A methionine, whose flexible nonpolar side chain can adapt to many neighbours, sits midway through the binding site on a leucine-rich repeat domain-containing protein from Brachyspira intermedia. The loops around it mix further nonpolar residues with polar and acidic ones, and an 85-residue minibinder meets them with a sheet of strands. All structures and outcomes described here are model predictions rather than experimental findings.

Target sequence: FQNSQSIEKLTLGKNVQTIGDQAFFTLEFLKELIIPDSVKSIGMTAFAQSETIEKITIPASLTSVGMGAFSSCPNLTTVIYYGTSPSSINNNDALMYCNKLKTLILPNADTLDAGVWSGFLGGNFTDIRKQ

Starting binder: GEYKFELENEEYAFTVLVEEKDGIYTIIVMGRRKGGRPRILGAYEVEKRDDVELEDLVEKAVEDALYRVEHDPDRDPTKKRKLKQ

Predicted structure:
Amino acid sequence: FQNSQSIEKLTLGKNVQTIGDQAFFTLEFLKELIIPDSVKSIGMTAFAQSETIEKITIPASLTSVGMGAFSSCPNLTTVIYYGTSPSSINNNDALMYCNKLKTLILPNADTLDAGVWSGFLGGNFTDIRKQ
Amino acid sequence: GEYKFELENEEYAFTVLVEEKDGIYTIIVMGRRKGGRPRILGAYEVEKRDDVELEDLVEKAVEDALYRVEHDPDRDPTKKRKLKQ
């Protein structure tokens, strides 16, 4: 990964359904993580300590996420979630220790009520909106 | 299943994440110095045994991770190691 092509987005193969535990993370240039619509599960700490990621897109297909899957990402500010409610996914502490994370974008949510979403996946969302 | 443990000493606060699958524990030791951000300090794999408590394995994992922070700073803490029993 010393190739300096400045890969700022990671696109996984469209047939990937499972991302295993600790499948990470010396990708120094990745600013946006887009999890493909095929992915149904992500393992414990799979993307933990992603130093450069600023935004993560989570598909509606993801129903199982391990503890700490996106933990301790110091520059993560924004999560986009295509599911309709927090109950559409195993709602645990996937996003713990992401100190800059404030924004949750919910294109398909049944409600934007902060009481429903502010602690989603162990985050602390204060900017909850549709787009 | 999944388990989470919180431990600390004078220098560090630890969050230890454990997944049990197919008779094997995967143990991730996350830790921080005071004022710092939690980071993975060590990753471990160990077979589940009826005569060993999970809490004891967690303590051994924390102990090993701290030792390696001091004595093997160039290690990749995300690479799983077999936990010595």

Each candidate mutates the working design, initially the starting binder, and replaces it only if predicted to be better. Mutated residues always belong to the binder, and the partners they touch to the target.

The first candidate combines L17A, T26S and I28V. Leu17, on the second strand, rests on the target's Met67 and Met96, while Thr26 and Ile28, on the third, meet Met44 and Thr45. The variant is predicted to lower affinity sharply. No reliable pose emerges, perhaps because shortening all three side chains hollows out the interface.

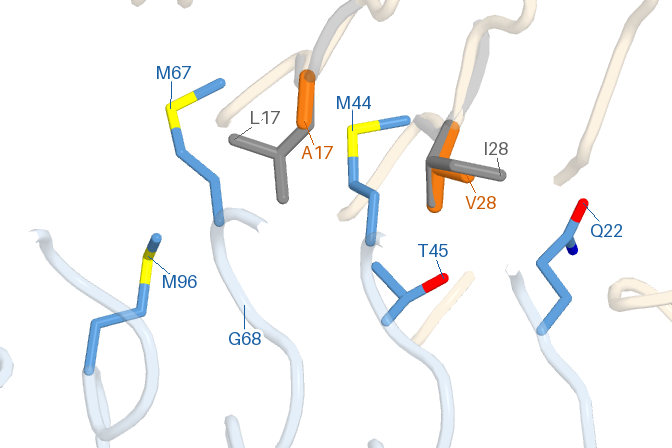
L17A and I28V on the earlier design's pose near the target's Met67, Met96 and Thr45, with old side chains gray, new ones orange and target residues blue. Dashes in these pictures mark polar contacts in a single prediction; the text counts only contacts that most of the models share.

R37L and I40Y alter a loop arginine, which pairs with the target's Glu51, hydrogen-bonds to Ser72 and lies against Pro74, and a fourth-strand isoleucine that packs on Gln49. As a result, predicted affinity is lost. Leu37, unable to form polar bonds, keeps only Pro74. Tyr40 reaches Phe25 and retains the backbone bond to Gln49, but the binder's Ile28 leaves Thr45.

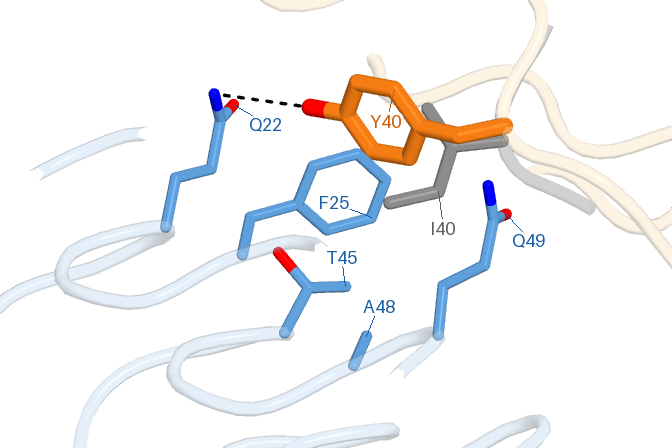
I40Y beside the target's Phe25 and Gln49.

R37Q changes the same arginine, alongside A43L at a fourth-strand alanine that grazes the target's Gln22. Per the model, the pair probably leaves affinity about unchanged. Gln37 trades the old contacts for a hydrogen bond to Asn99, and Leu43 skims Phe25. The salt bridge therefore seems dispensable here.

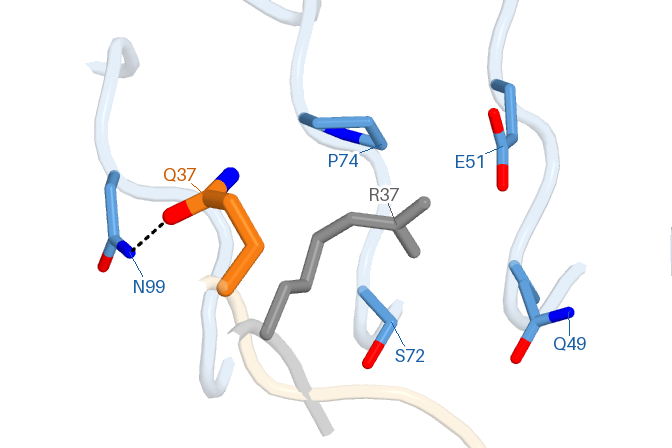
R37Q among the target's Glu51, Ser72 and Asn99.

E2G, L17K and I28A replace first-strand Glu2 and Leu17, both against the target's Met67, and Ile28, against Thr45. They may render the binder far less potent, according to the prediction. The model cannot place it with confidence, plausibly because packing is stripped away while a charge lands between methionines.

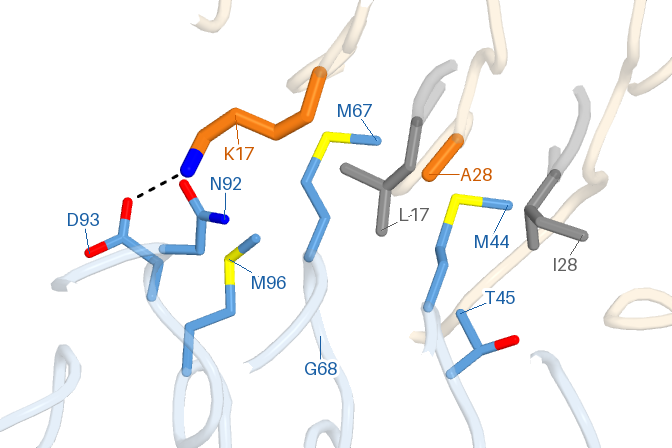
L17K and I28A near the target's Met67, Met96 and Thr45.

E2I, E19M and I28V revisit positions 2 and 28 and change second-strand Glu19, which lies on the target's Met44, close to the like charge of Asp21. The computed consequence is greatly weakened binding. No dependable pose is found, so exchanging acids for nonpolar residues evidently does not suffice.

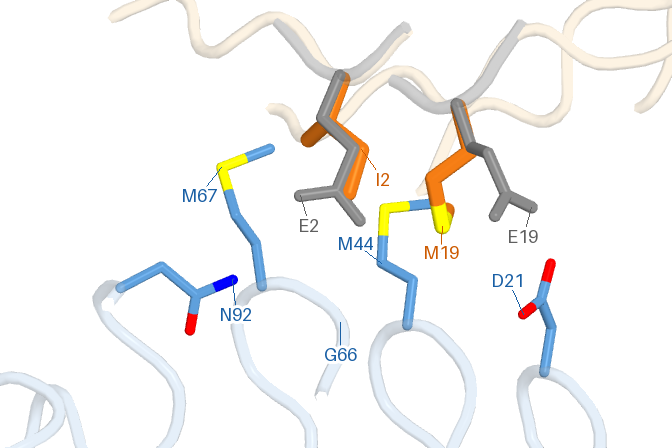
E2I and E19M on the earlier design's pose, near the target's Asp21, Met44 and Met67.

I28V next accompanies P38I. Ile28 touches the target's Thr45, and the loop residue Pro38 touches Tyr97 while its backbone bonds to Ser72. The modelled interaction benefits, and this becomes the working design. Val28 and Ile38 keep their packing partners and the Ser72 bond disappears, so the contacts do not explain the gain. Valine at 28 is, however, clearly tolerable.

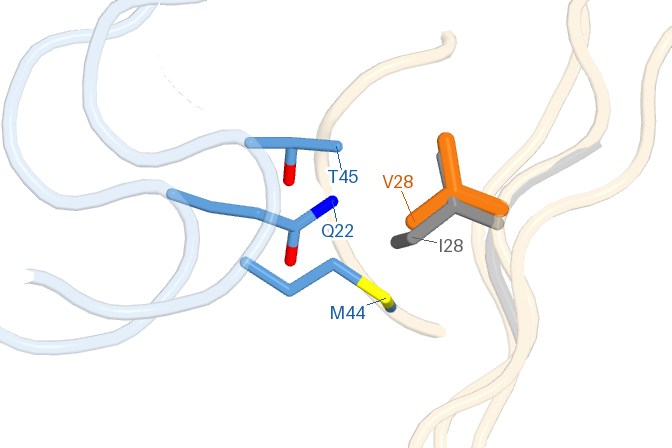
I28V beside the target's Gln22, Met44 and Thr45.

E19G, R39A and K80Q remove the acid near the target's Asp21 and Met44, a fourth-strand arginine now only brushing Gln49 and Glu51, and a loop lysine brushing Gln22. The variant is predicted to preserve affinity and is not retained. Gly19 nearly lets go of Met44, while Gln80 hydrogen-bonds to Gln22, so losses and gains may cancel.

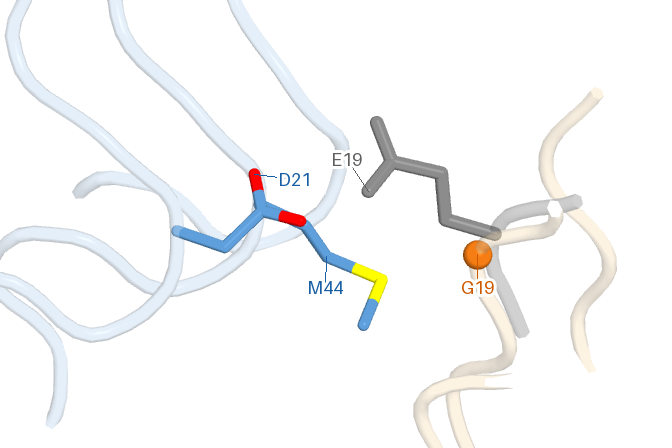
E19G near the target's Asp21 and Met44.

Y3R, E19D and K80R alter a first-strand tyrosine at the fringe of the target's Met67, together with the same Glu19 and Lys80. Predicted affinity is gained, and all three are carried forward. Arg3 stays peripheral and Asp19 keeps the glutamate's contacts, but Arg80 bonds to Gln22 and the binder's Val28 gains Phe25. Closer engagement of that target loop may be responsible.

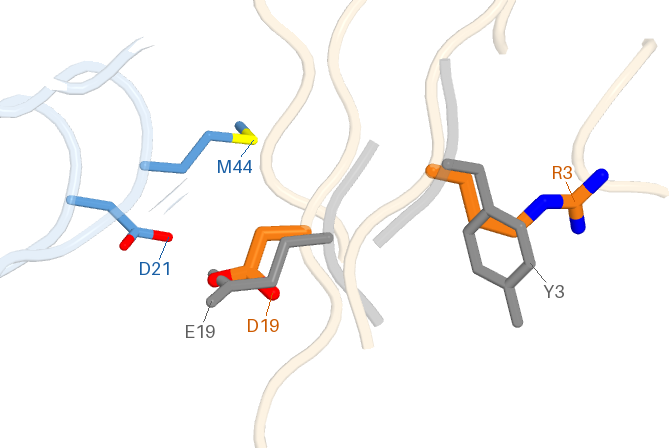
E19D and Y3R, with the target's Asp21 and Met44.

E2K, V18Q and I38L follow. Glu2 now packs on the target's Gly66 and Met67 and hydrogen-bonds to Asn92 and the Met67 backbone, while Val18 grazes Met44 and Ile38 rests on Tyr97. Per the model, the set probably lowers affinity greatly. Gln18 and Leu38 keep their predecessors' partners, but Lys2 merely skims the surface and Val28 loses Gln22 and Phe25. Lysine cannot accept hydrogen bonds as glutamate does, which may contribute.

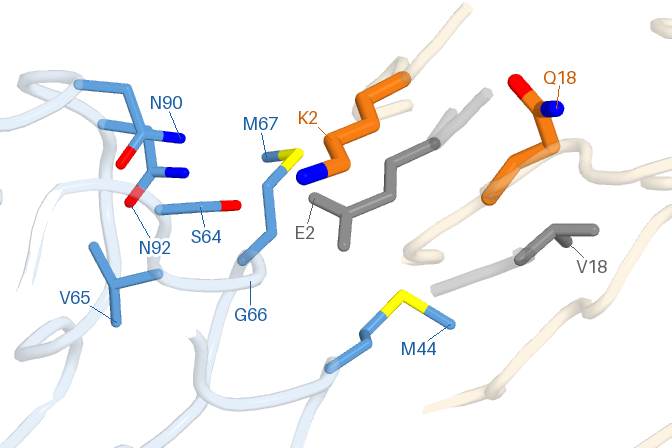
E2K and V18Q near the target's Met44, Met67 and Asn92.

E2H, I40Y and P77Y put rings in place of that glutamate, of Ile40 against the target's Phe25 and Gln49, and of a loop proline with no stable partner. The binder is expected to be much less potent. His2 keeps the Asn92 bond but not the backbone bond to Met67. Tyr40 bonds to Gln22 and Tyr77 covers Phe25 and Thr26, yet Val28 loses Phe25, suggesting that the tyrosines crowd it out.

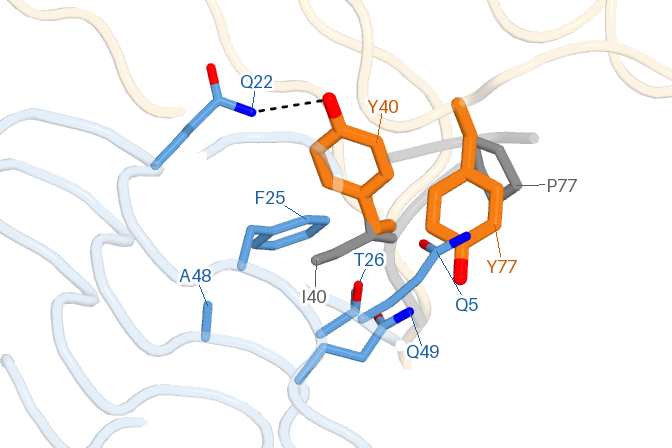
I40Y and P77Y around the target's Gln22, Phe25 and Thr26.

L17Y, D19N and A43V change Leu17 on the target's Met44 and Met67, Asp19 beside Asp21, and Ala43 at the margin of Gln22 and Phe25. The predicted consequence is weakened binding. Tyr17 bonds to Ser71, Asn19 bonds to Asp21 and Val43 packs on Phe25, while the binder's Lys4 slips off Met67. These mostly favorable-looking changes do not account for the decline.

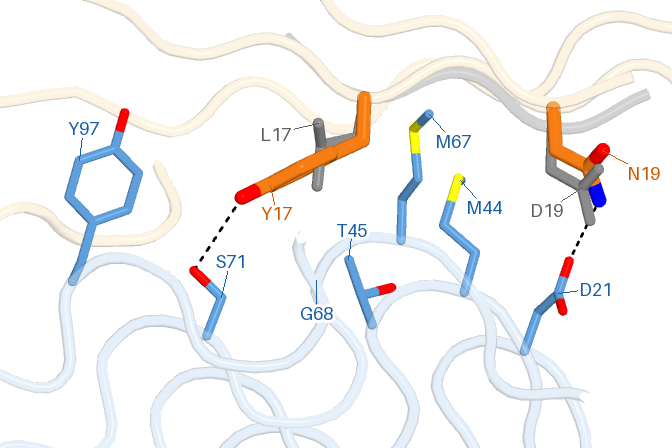
L17Y and D19N near the target's Asp21, Met67 and Ser71.

K4R, K21H and M30F involve first-strand Lys4, which lies on the target's Met67 and pairs with Asp93, second-strand Lys21, just reaching Asp21, and third-strand Met30, on Tyr97. The modelled interaction suffers. Arg4 reproduces the lysine's contacts and His21 bonds to Asp21, but Phe30 shifts to Thr45 and Ser71. Leaving Tyr97 is a possible cost.

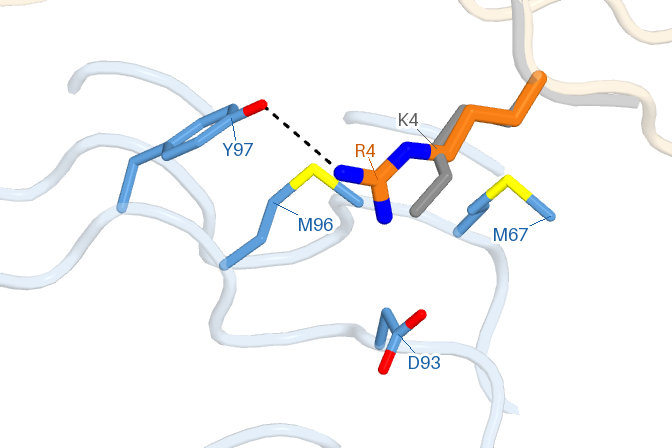
K4R beside the target's Met67 and Asp93.

E2H and I38P replace the glutamate bonded to the target's Met67 and Asn92 and the isoleucine on Tyr97. The variant is predicted to reduce affinity. Pro38 recovers the Ser72 bond, but His2 makes neither of the glutamate's hydrogen bonds. The binder's hold on Gln22 and Phe25 also loosens, hinting at a shift across the interface.

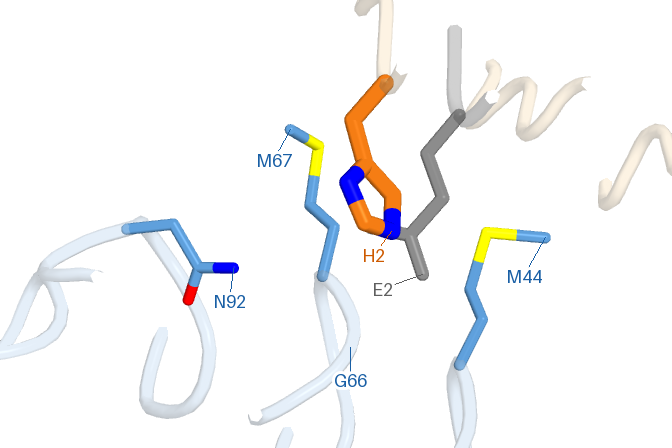
E2H near the target's Gly66, Met67 and Asn92.

L17Y, M30R and R80L change the leucine on the target's Met44 and Met67, the methionine on Tyr97 and the arginine bonded to Gln22. Much of the predicted affinity is lost. The pose is uncertain, and added bulk and charge in a nonpolar patch are a plausible cause.

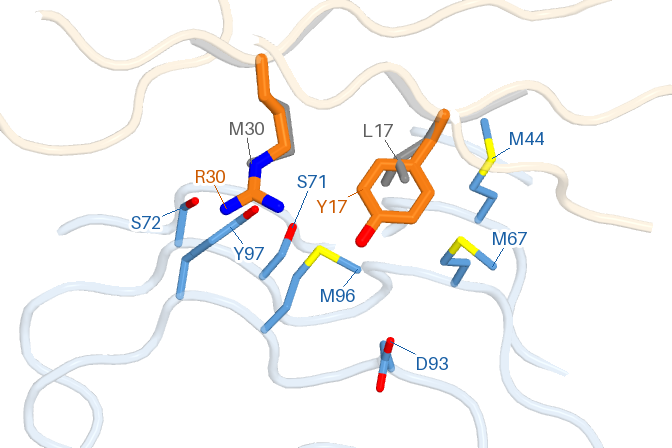
L17Y and M30R on the earlier design's pose, near the target's Met44, Met67 and Tyr97.

K4F, R37V and R39Y remove the lysine paired with the target's Asp93, the arginine on Pro74 and the arginine skirting Gln49 and Glu51. Per the model, affinity probably falls steeply. Phe4 keeps Met67 without the salt bridge, Val37 has no lasting contact and Tyr39 stays marginal. Losing these positive charges likely suits an acidic surface poorly.

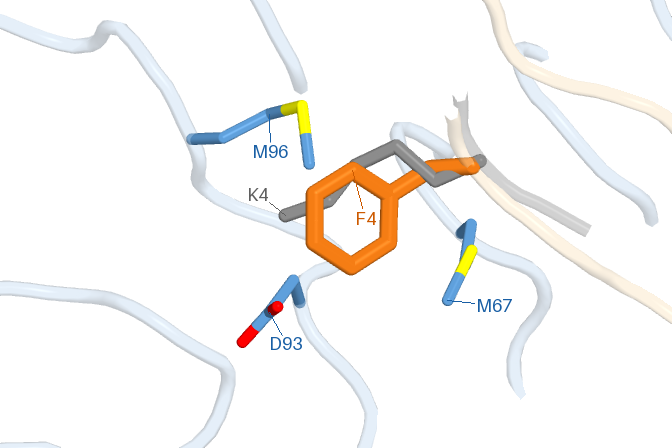
K4F beside the target's Met67, Asp93 and Met96.

T15V, D19E and R39H alter second-strand Thr15, which packs against and hydrogen-bonds to the target's Tyr97, Asp19 near Asp21, and the peripheral Arg39. They may make the binder less potent, by the model's estimate. Val15 keeps the packing but lacks a hydroxyl for the bond, and Val28 loses Gln22 and Phe25. Either loss could matter, whereas contacts at 19 and 39 change little.

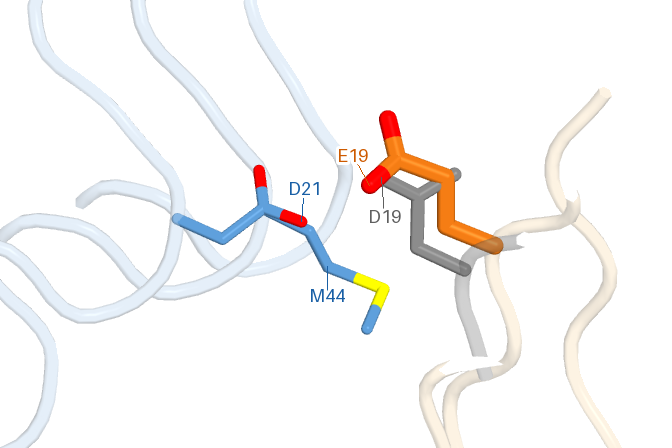
D19E near the target's Asp21 and Met44.

R3K, V28T and R80K change Arg3 at the edge of the target's Met67, Val28 against Gln22, Phe25 and Thr45, and Arg80, bonded to Gln22. The predicted consequence is strengthened binding, and this becomes the working design. Both lysines are marginal, but Thr28 hydrogen-bonds to Gln22 and Thr45 while still packing on Phe25 and Thr45. The binder's Thr26 and the Ile27 backbone also engage Gln22. Threonine offers valine's shape plus a hydroxyl, making it the likeliest contributor, though it is not tested alone.

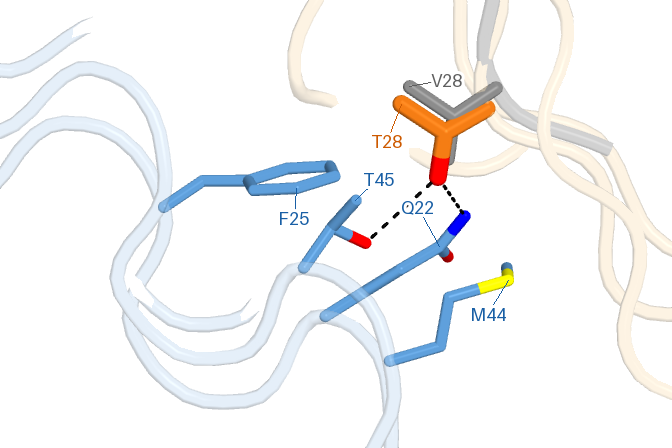
V28T among the target's Gln22, Phe25 and Thr45.

E2Y, T28Y and I40Y replace Glu2 at the target's Met67 and Asn92, the new threonine, and Ile40 on Phe25, Ala48 and Gln49. The modelled interaction suffers severely. No convincing pose remains, presumably because large rings cannot fit where smaller residues sat closely.

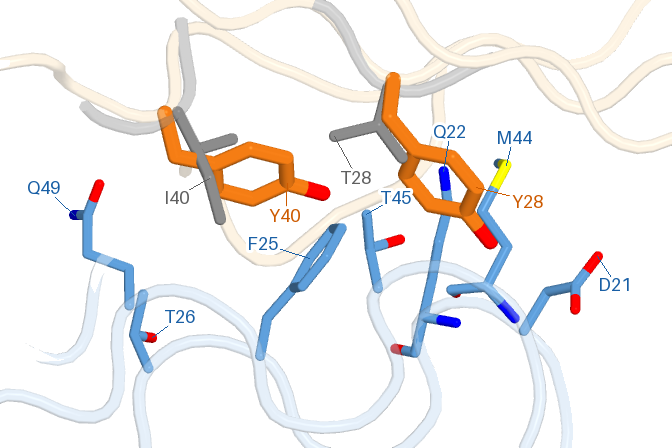
I40Y and T28Y on the earlier design's pose, near the target's Gln22, Phe25 and Gln49.

V18L, D19L and R39A alter Val18, grazing the target's Met44, Asp19, against Asp21 and Met44, and Arg39, grazing Gln49. The variant is predicted to cut affinity heavily. The new residues keep the same partners, but the binder's Thr26 and Ile27 release Gln22 and Ala43 releases Phe25. The larger leucines may disturb the seating of the sheet, outweighing any relief of charge repulsion.

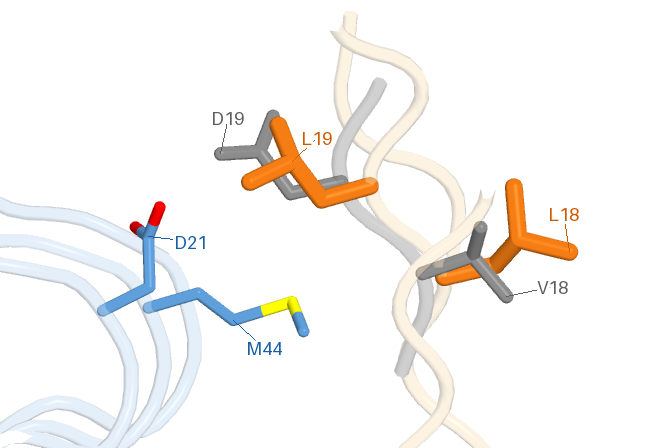
D19L and V18L beside the target's Asp21 and Met44.

The best design overall is the one reached through R3K, V28T and R80K. It differs from the start by Y3K, E19D, I28T and P38I, has a confidently modelled interface and is predicted to bind far better.

Final binder: GEKKFELENEEYAFTVLVDEKDGIYTITVMGRRKGGRIRILGAYEVEKRDDVELEDLVEKAVEDALYRVEHDPDRDPTKKRKLKQ

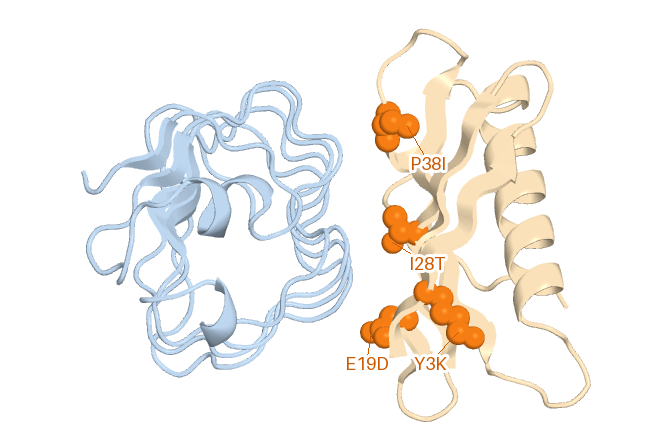
The final complex, with the target pale blue, the binder pale orange and side chains that differ from the start as orange spheres.

Although mutations made in groups leave individual roles uncertain, the predictions favor a close fit with well-placed polar groups. Around the target's Met44, Met67 and Met96, they favor leucine at binder position 17, flanked by Glu2 accepting hydrogen bonds and Lys4 pairing with Asp93. The target's Tyr97 is best met by Thr15 with its hydroxyl and by nonpolar Met30 and Ile38. At Gln22, Phe25 and Thr45, the preference is for a small branched residue at 28, ideally threonine, with isoleucine nearby at 40. A long polar residue suits position 37, and the short Asp19 is acceptable despite the target's Asp21, which pairs with the binder's Lys21.

The predictions disfavor candidates that replace Glu2 or Leu17, put tyrosine at 28 or 40, introduce large nonpolar residues at 19, or strip several positive charges including Lys4. Added contacts appear to be worth little when they come at the expense of the third strand's hold on the target's Gln22 and Phe25.